# Minibinder design against a hemerythrin domain-containing protein

The target is a hemerythrin domain-containing protein from Comamonadaceae, or possibly one domain of it.

Target sequence: MDIFEALRLSHDTQRAMAMQILDTATQDPKRGELFTEFKRELGAHAAAEERWFYLPLIEHDSTMGLARHGMGEHHEMDELVAELEKLETASTEWLEHFRKLQEKVFHHLDDEEEDFFPVAKQKLEQGQQSELAVGYEEDFAKFRIDKEPVSSAEDD

Starting binder sequence: MSEEEEEEDEREVKELMKRFARAFTAGNREELFRLIRETEEILARYPDPEHVARLRRAKRLVRRYYRR

In silico complex, binder last:
Amino acid sequence: MDIFEALRLSHDTQRAMAMQILDTATQDPKRGELFTEFKRELGAHAAAEERWFYLPLIEHDSTMGLARHGMGEHHEMDELVAELEKLETASTEWLEHFRKLQEKVFHHLDDEEEDFFPVAKQKLEQGQQSELAVGYEEDFAKFRIDKEPVSSAEDD
Amino acid sequence: MSEEEEEEDEREVKELMKRFARAFTAGNREELFRLIRETEEILARYPDPEHVARLRRAKRLVRRYYRR
């Protein structure tokens, strides 16, 4: 498994989770649980991706801009999550705001897979792609189950 | 307002980002904290919302990996 395959696994999970959340009725008690799991997936992926994908690619002038853009989009997603945490989950306003997050996430994931991955694949040697995947998968698994004592709002 | 000063600061930020990536990969905590302070000094002179966002991401990543 290379780093691109490893990243795509979480990308597909994020897409599936977002669509499940969009499918919830306003009073569905599962909406809050699904959003909690979505936030865990998104946060674990972003941290491990920055460490094992973005940071190595900052070393190259040709991919630094793509990595900087990706980190900026991760920040925008964090801001949207914080806004959602201030809204009543059982409301039409919440789902309307969640759609903004979902659109940002899908656009980000699509751009990565279509534009960033092909350029990065040319810069990373095949052995490096495998080593990065190992690091990413270890950290993603740890972050995915690690329950931080501090909420995302306190991370600011 | 000077375009040359803004271009030089952007080059400086790019170099700090490369140093940050190298320091993070090497596990060099002292260099990581130094780079964060240097970036904060640049942003104090030339505030830019995108660079502020990147600094916040960098700090968050350091905290996630190196815990307080």

Every structure and outcome here reflects a computed view of the interface, and none is a laboratory measurement.

## Round 1

The starting binder receives Lys14→Ala, Ala21→Ile, Arg57→Met and Leu61→Glu. In helix 1, Lys14 rests against the target's Met64 near Arg68, and Ala21 against its Leu55 and Ile58. In helix 3, Arg57 forms salt bridges with target Glu50 and Asp78 and lies along His74 and His75, while Leu61 meets target Ala47, Glu50 and Leu55.

The set greatly weakens predicted binding and is dropped. No reliable pose emerges. Removing a positive charge and adding a negative one beside target Glu50 is a plausible cause, though the mutations cannot be separated here.

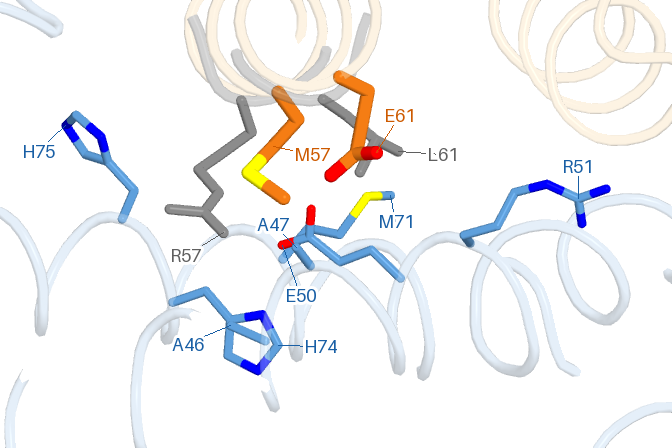
Arg57→Met and Leu61→Glu, overlaid on the earlier pose near target Ala47, Glu50, His74 and His75, with old side chains gray, new ones orange and target residues blue. Throughout, dashed lines are the polar contacts of just the one model drawn; the description keeps to bonds found in a majority of the models.

## Round 2

The mutations are Phe20→Ile, Thr25→Glu, Arg60→Lys and Leu61→Phe. Phe20 leans on target Leu55, Thr25 grazes target Arg51, and Arg60 pairs with target Asp78 and Asp155. Leu61 sits against the target's Ala47, Glu50 and Leu55.

Should the binder carry all four, its affinity is expected to fall sharply, so the starting design remains the current lead. The variant cannot be placed with confidence. Lysine keeps the charge and phenylalanine the hydrophobicity, which suggests that shape matters too, although any of the four could be responsible.

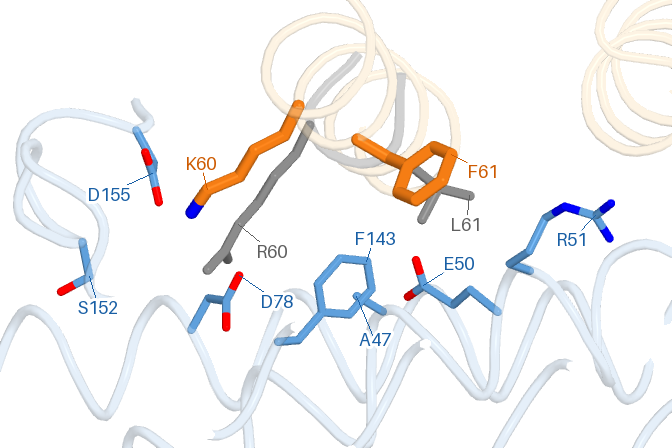
Arg60→Lys and Leu61→Phe, overlaid on the earlier pose near target Ala47, Glu50, Asp78 and Asp155.

## Round 3

Arg64→Ile changes a helix 3 residue that lies against the target's Phe143.

For this mutation, predicted binding is higher, and the variant becomes the current lead. Ile64 keeps Phe143 and adds target Val150, while the binder's Arg56 gains contacts with target His75, Ser152 and Asp155. A compact hydrophobic side chain probably suits this nonpolar spot better than a long charged one, and may help settle the target's C-terminal tail.

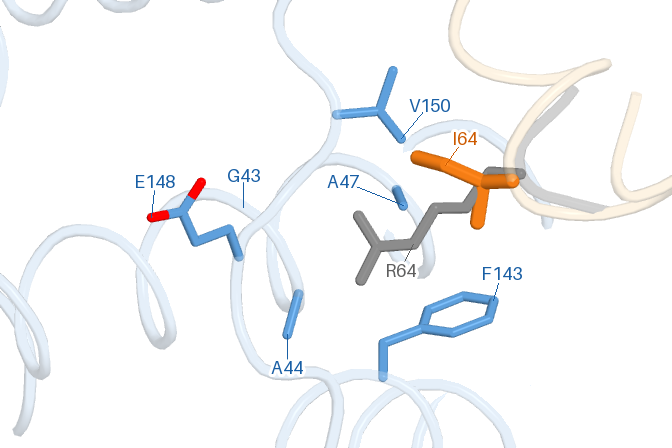
Arg64→Ile with target Ala47, Phe143 and Val150.

## Round 4

Leu61→Glu is made on its own, replacing the leucine that nestles against target Ala47, Glu50 and Leu55.

It counts as a heavy loser for predicted binding and is discarded. The model finds no dependable arrangement of the two proteins. Glutamate would likely bury a charge among nonpolar groups and repel target Glu50. This mutation alone could therefore account for round 1.

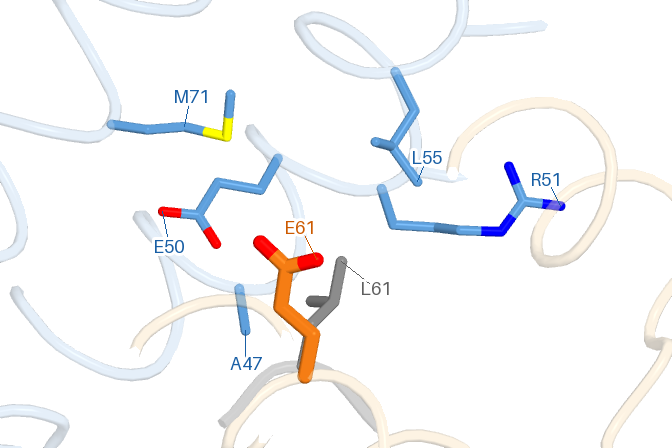
Leu61→Glu, overlaid on the earlier pose near target Ala47, Glu50 and Leu55.

## Round 5

This round combines Lys18→Leu, Phe20→Asp, Lys59→Glu and Arg63→Glu. Lys18 pairs with target Asp61 and touches Met64, and Phe20 contacts target Leu55. In helix 3, Lys59 pairs with target Asp155, and Arg63 with target Asp156 while also touching Val150.

The variant is modelled as a severely compromised binder and is not kept. Its pose is unresolved. Reversing charges opposite the acidic tail and putting aspartate against a leucine both look unfavorable, but their shares are unknown.

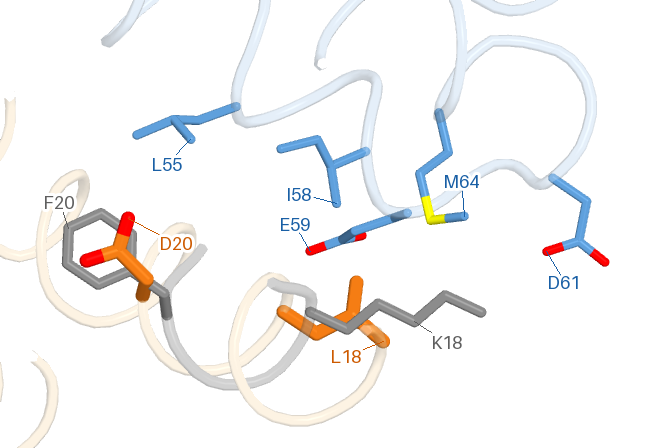
Lys18→Leu and Phe20→Asp with target Leu55, Asp61 and Met64.

## Round 6

The mutations are Glu10→Asp, Met17→Ile, Arg56→Lys and Arg60→Pro. Glu10 pairs with target Arg68, and Met17 touches the target's Ile58, Met64 and Arg68. Arg56 lies along target His75, Ser152 and Asp155 and hydrogen-bonds to the Ala153 backbone. Arg60 pairs with target Asp78, hydrogen-bonds to the Gly43 and Val150 backbones, and lines the tail from Val150 to Ser152.

Together they weaken predicted binding by a wide margin, and the current lead stands. No trustworthy complex results. Proline is a natural suspect, since it cannot make arginine's polar contacts and tends to break helices.

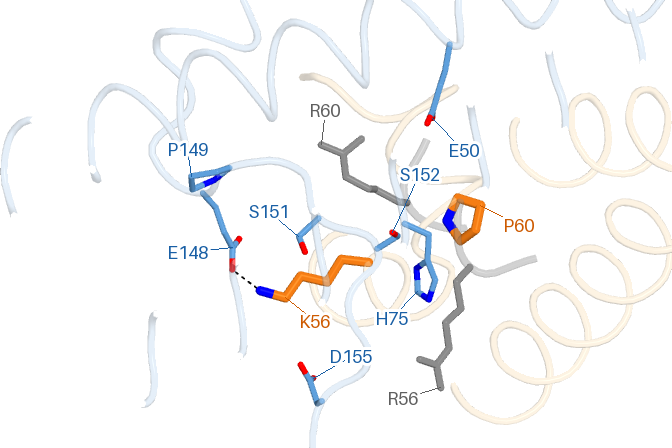
Arg60→Pro and Arg56→Lys with target His75, Ser151, Ser152 and Asp155.

## Round 7

Lys14→Val, Ala53→Ser, Arg56→Leu and Arg60→Tyr are made together. Lys14 touches target Met64 and Ala53 touches target His75. Both arginines hydrogen-bond to the backbone of the target's tail, and Arg60 also reaches its Gly43 and Asp78.

With these mutations, affinity is predicted to drop steeply, and none is carried forward. Val14 meets target Met64 and Arg68, and Ser53 stays on His75. Leu56 loses the bond to target Ala153, while Tyr60 keeps the one to Val150 but loses Gly43 and Asp78. The binder's Phe20 also leaves target Leu55. The arginines' polar links probably matter more than their bulk.

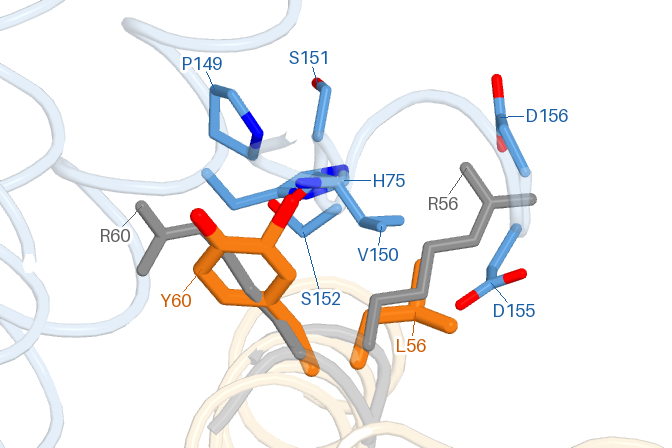
Arg60→Tyr and Arg56→Leu with target His75, Val150, Ser152 and Asp155.

## Round 8

Arg54→Val replaces a helix 3 arginine that presses against the target's Arg68, bringing like charges together.

Modelled binding is higher, making this the current lead. Val54 touches target Arg68 and Met71. The binder's Glu50 and His51 now reach Arg68 too, and its Arg56 hydrogen-bonds to the backbone of target Ser152. The gain likely comes from relieving repulsion and offering the methionine a nonpolar partner.

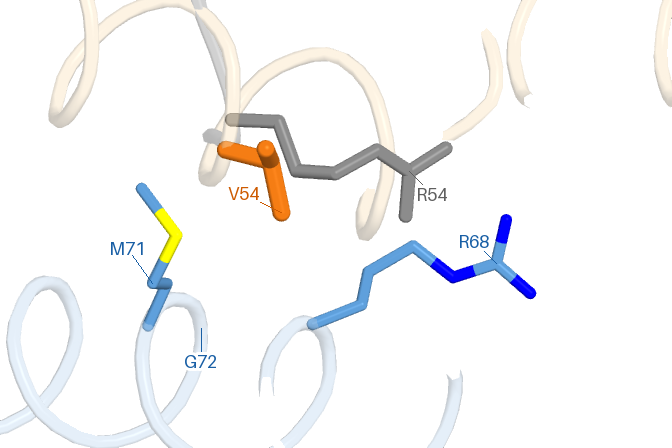
Arg54→Val with target Arg68, Met71 and Gly72.

## Round 9

Ala53→Ile enlarges a small helix 3 residue facing the target's His75.

It is a predicted loser for binding and is set aside. Ile53 still touches His75, but helix 1 contacts shift: Met17 trades target Met64 and Arg68 for Met71, Phe20 loses target Leu55, and the Phe24 backbone bonds to target Arg51. The added bulk may nudge the binder out of its seat.

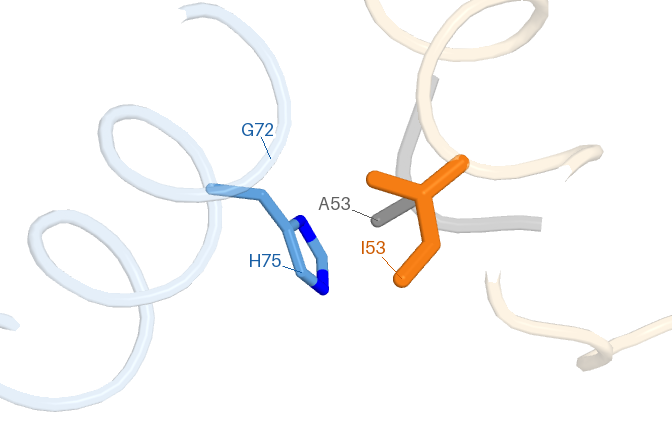
Ala53→Ile with target Gly72 and His75.

## Round 10

The mutations are Lys14→Ile, Ala21→Ile, Val54→Asp and Arg57→Leu. Lys14 touches target Met64, Ala21 target Leu55 and Ile58, and Val54 target Arg68 and Met71. Arg57 pairs with the target's Glu50 and Asp78, hydrogen-bonds to Ser152, and lies along Met71, His74 and His75.

The variant behaves as a compromised binder in the prediction, so the current lead is retained. Ile14 keeps target Met64, and Ile21 trades target Ile58 for Glu59. Asp54 forms a salt bridge with target Arg68 but loses Met71. Leu57 touches target Glu50, Leu55 and Met71 with none of arginine's polar links, a loss that may outweigh the new salt bridge.

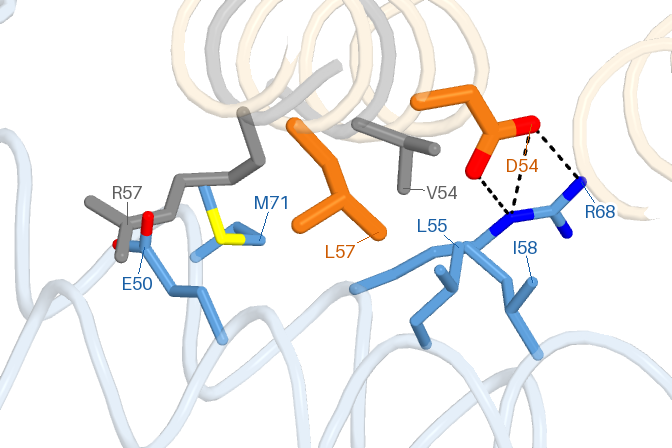
Arg57→Leu and Val54→Asp with target Glu50, Leu55, Arg68 and Met71, the old binder overlaid on the new pose.

## Round 11

This round makes Arg22→Ile, Phe24→Ser, Glu50→Lys and Ala53→Glu. Arg22 pairs with target Glu59, and Phe24 covers target Arg51 and Leu55. The binder's Glu50 touches target Arg68, and its Ala53 touches target His75.

The combination strongly weakens predicted binding and is rejected. Ile22 only brushes target Glu59, and Ser24 has just a backbone hydrogen bond to target Arg51. Lys50 finds no stable partner, and Glu53 leaves target His75, skimming Gly72 instead. Losing the aromatic cover and the close fit at His75 may both contribute.

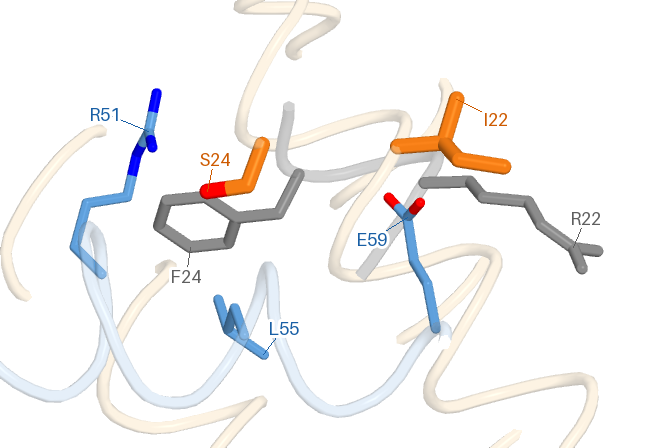
Phe24→Ser and Arg22→Ile with target Arg51, Leu55 and Glu59.

## Round 12

The mutations are Glu12→Ala, Arg22→Ile, Glu50→Leu and His51→Asn. Glu12 has no lasting contact with the target, Arg22 pairs with target Glu59, and the binder's Glu50 and His51 both touch target Arg68.

Should the binder carry this set, its affinity is predicted to rise, and it becomes the current lead. Ala12 stays off the interface, Ile22 rests on target Glu59, and Leu50 skims target Arg68, His69 and Gly72. Asn51 hydrogen-bonds to target Arg68, and the binder's Lys59 pairs with target Asp156 in place of Arg63. The new hydrogen bond may help, but no mutation is isolated. Arg22→Ile is unlikely to explain round 11 alone.

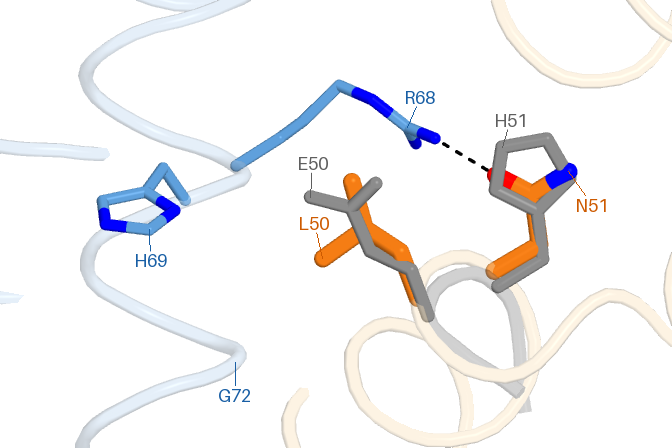
Glu50→Leu and His51→Asn with target Arg68, His69 and Gly72.

## Round 13

Thr25→His alters a helix 1 residue in glancing contact with target Arg51.

Predicted binding is about steady, and the current lead keeps threonine. His25 makes the same marginal contact, probably because the position lies at the rim of the interface.

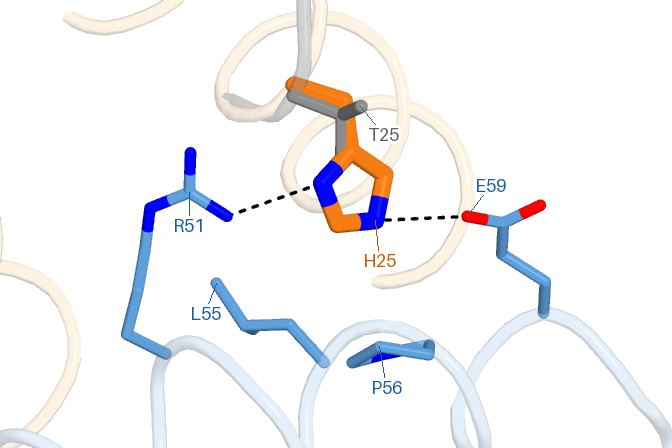
Thr25→His with target Arg51, Leu55 and Glu59.

## Round 14

Arg56→Leu, Lys59→Pro, Tyr65→Glu and Arg68→Tyr are combined. Arg56 touches target His75, bonds to the Ser152 and Glu154 backbones, and pairs with Asp155. Lys59 pairs with target Asp156. Tyr65 lies against target Arg51, Asp139 and Phe143, hydrogen-bonding to the aspartate. The binder's terminal Arg68 has no regular partner.

This set rates as a major loser for computed binding and is dropped. Leu56 hardly reaches target His75 and Ser152, Glu65 only grazes target Arg51, and Pro59 and Tyr68 hold no stable contacts. The binder's Arg60 also loses target Gly43. Lost charge pairs, a lost aromatic ring and a proline within helix 3 are all plausible causes.

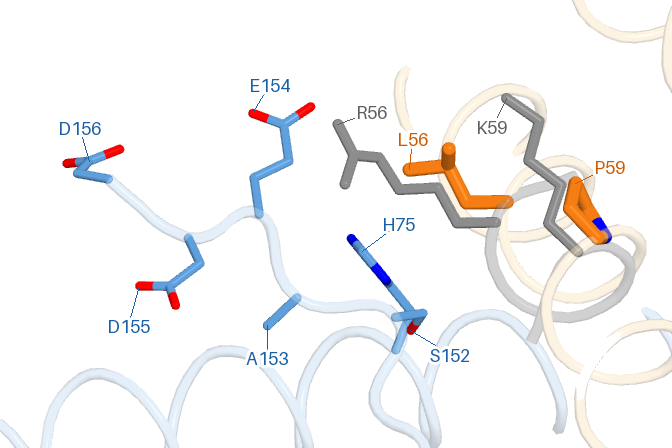
Arg56→Leu and Lys59→Pro with target His75, Ser152, Asp155 and Asp156.

## Round 15

Thr25→Val removes the hydroxyl from the threonine that brushes target Arg51.

The variant is predicted to bind about as well as the current lead, which stays in place. Val25 also just skims Arg51, and the binder's Ile22 slips off target Glu59. As with histidine, the position seems too peripheral to matter much.

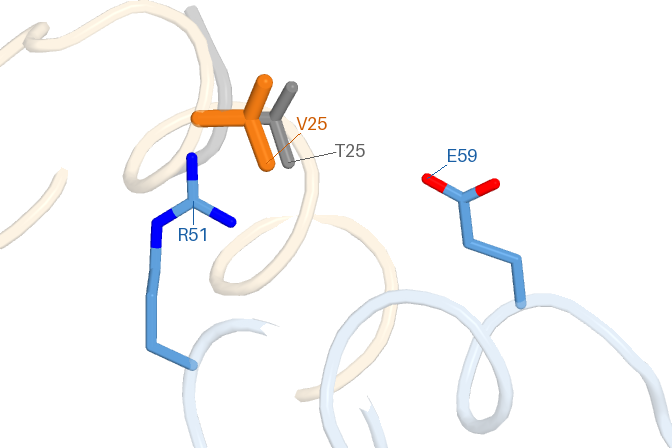
Thr25→Val with target Arg51 and Glu59.

## Round 16

Pro49→Arg changes a helix 3 residue that makes no consistent contact with the target.

The mutation weakens predicted binding and is not kept. Arg49 also stays clear of the target, so its own contacts do not explain the result. The binder's Phe20 and Ile22 lose target Leu55 and Glu59, respectively, hinting that the proline may help position the helices.

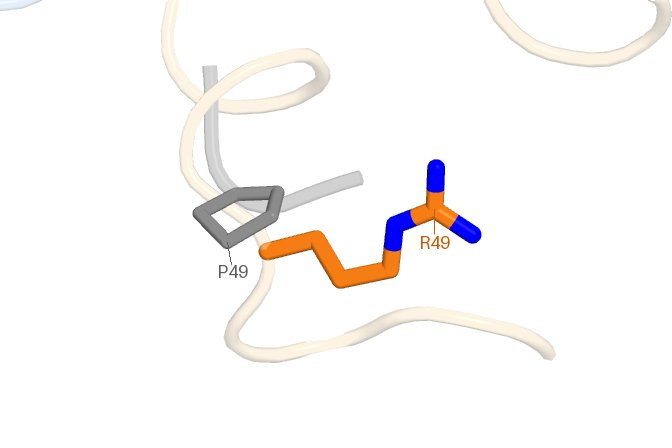
Pro49→Arg, with no target residue near enough to draw.

## Round 17

Tyr65→Trp replaces the helix 3 ring that lies against target Arg51, Asp139 and Phe143 and hydrogen-bonds to Asp139.

With tryptophan, affinity is expected to hold roughly steady, so tyrosine stays. Trp65 keeps these neighbors and adds target Ala47, but lacks the hydrogen bond. The binder's Arg56 and Lys59 also lose links to target Glu154 and Asp156, respectively. The broader ring may offset those losses.

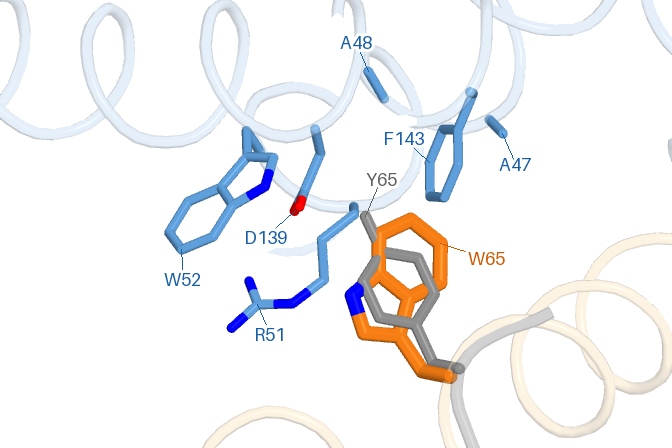
Tyr65→Trp with target Ala47, Arg51, Asp139 and Phe143.

## What the predictions favor

The best design is the lead from round 12, which carries Glu12→Ala, Arg22→Ile, Glu50→Leu, His51→Asn, Arg54→Val and Arg64→Ile. It is predicted to bind far better than the starting design, with a confidently modelled interface.

Final binder sequence: MSEEEEEEDERAVKELMKRFAIAFTAGNREELFRLIRETEEILARYPDPLNVAVLRRAKRLVRIYYRR

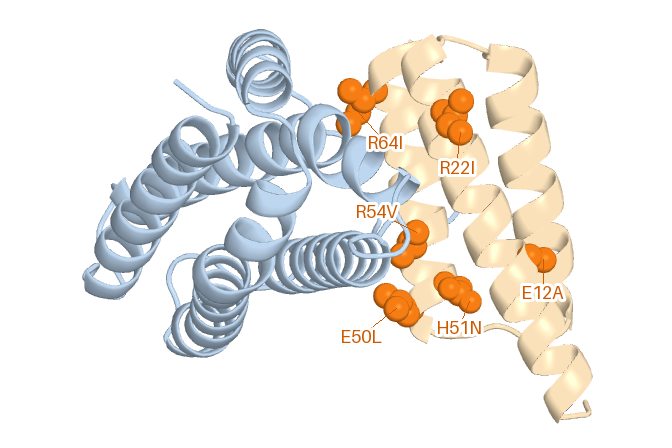
The whole final complex, with the target pale blue, the binder pale orange and side chains that differ from the start shown as orange spheres.

The predictions favor a binder whose helix 3 combines nonpolar contacts with well-placed positive charges. Single mutations support leucine at 61 against target Ala47 and Leu55, isoleucine at 64 against target Phe143 and Val150, valine at 54 beside target Arg68 and Met71, and a small residue at 53 facing target His75. Position 65 accepts either tyrosine or tryptophan.

The binder's Arg56, Arg57, Lys59 and Arg60 engage the target's Glu50, Asp78 and acidic tail. Every variant replacing one of them has lower predicted binding, though always alongside other mutations. The binder's Asn51 supplies a neutral hydrogen bond to target Arg68. In helix 1, Met17, Phe20, Ala21 and Phe24 cover the target's Leu55, Ile58 and Met71, Lys18 pairs with target Asp61, and position 25 tolerates histidine or valine.

The predictions argue against glutamate at binder position 61, arginine at 54 or 64, extra bulk at 53, and exchanging Pro49 for arginine. With less certainty, they also disfavor acidic residues facing the target's tail, small polar replacements for the helix 1 phenylalanines, and new prolines within helix 3.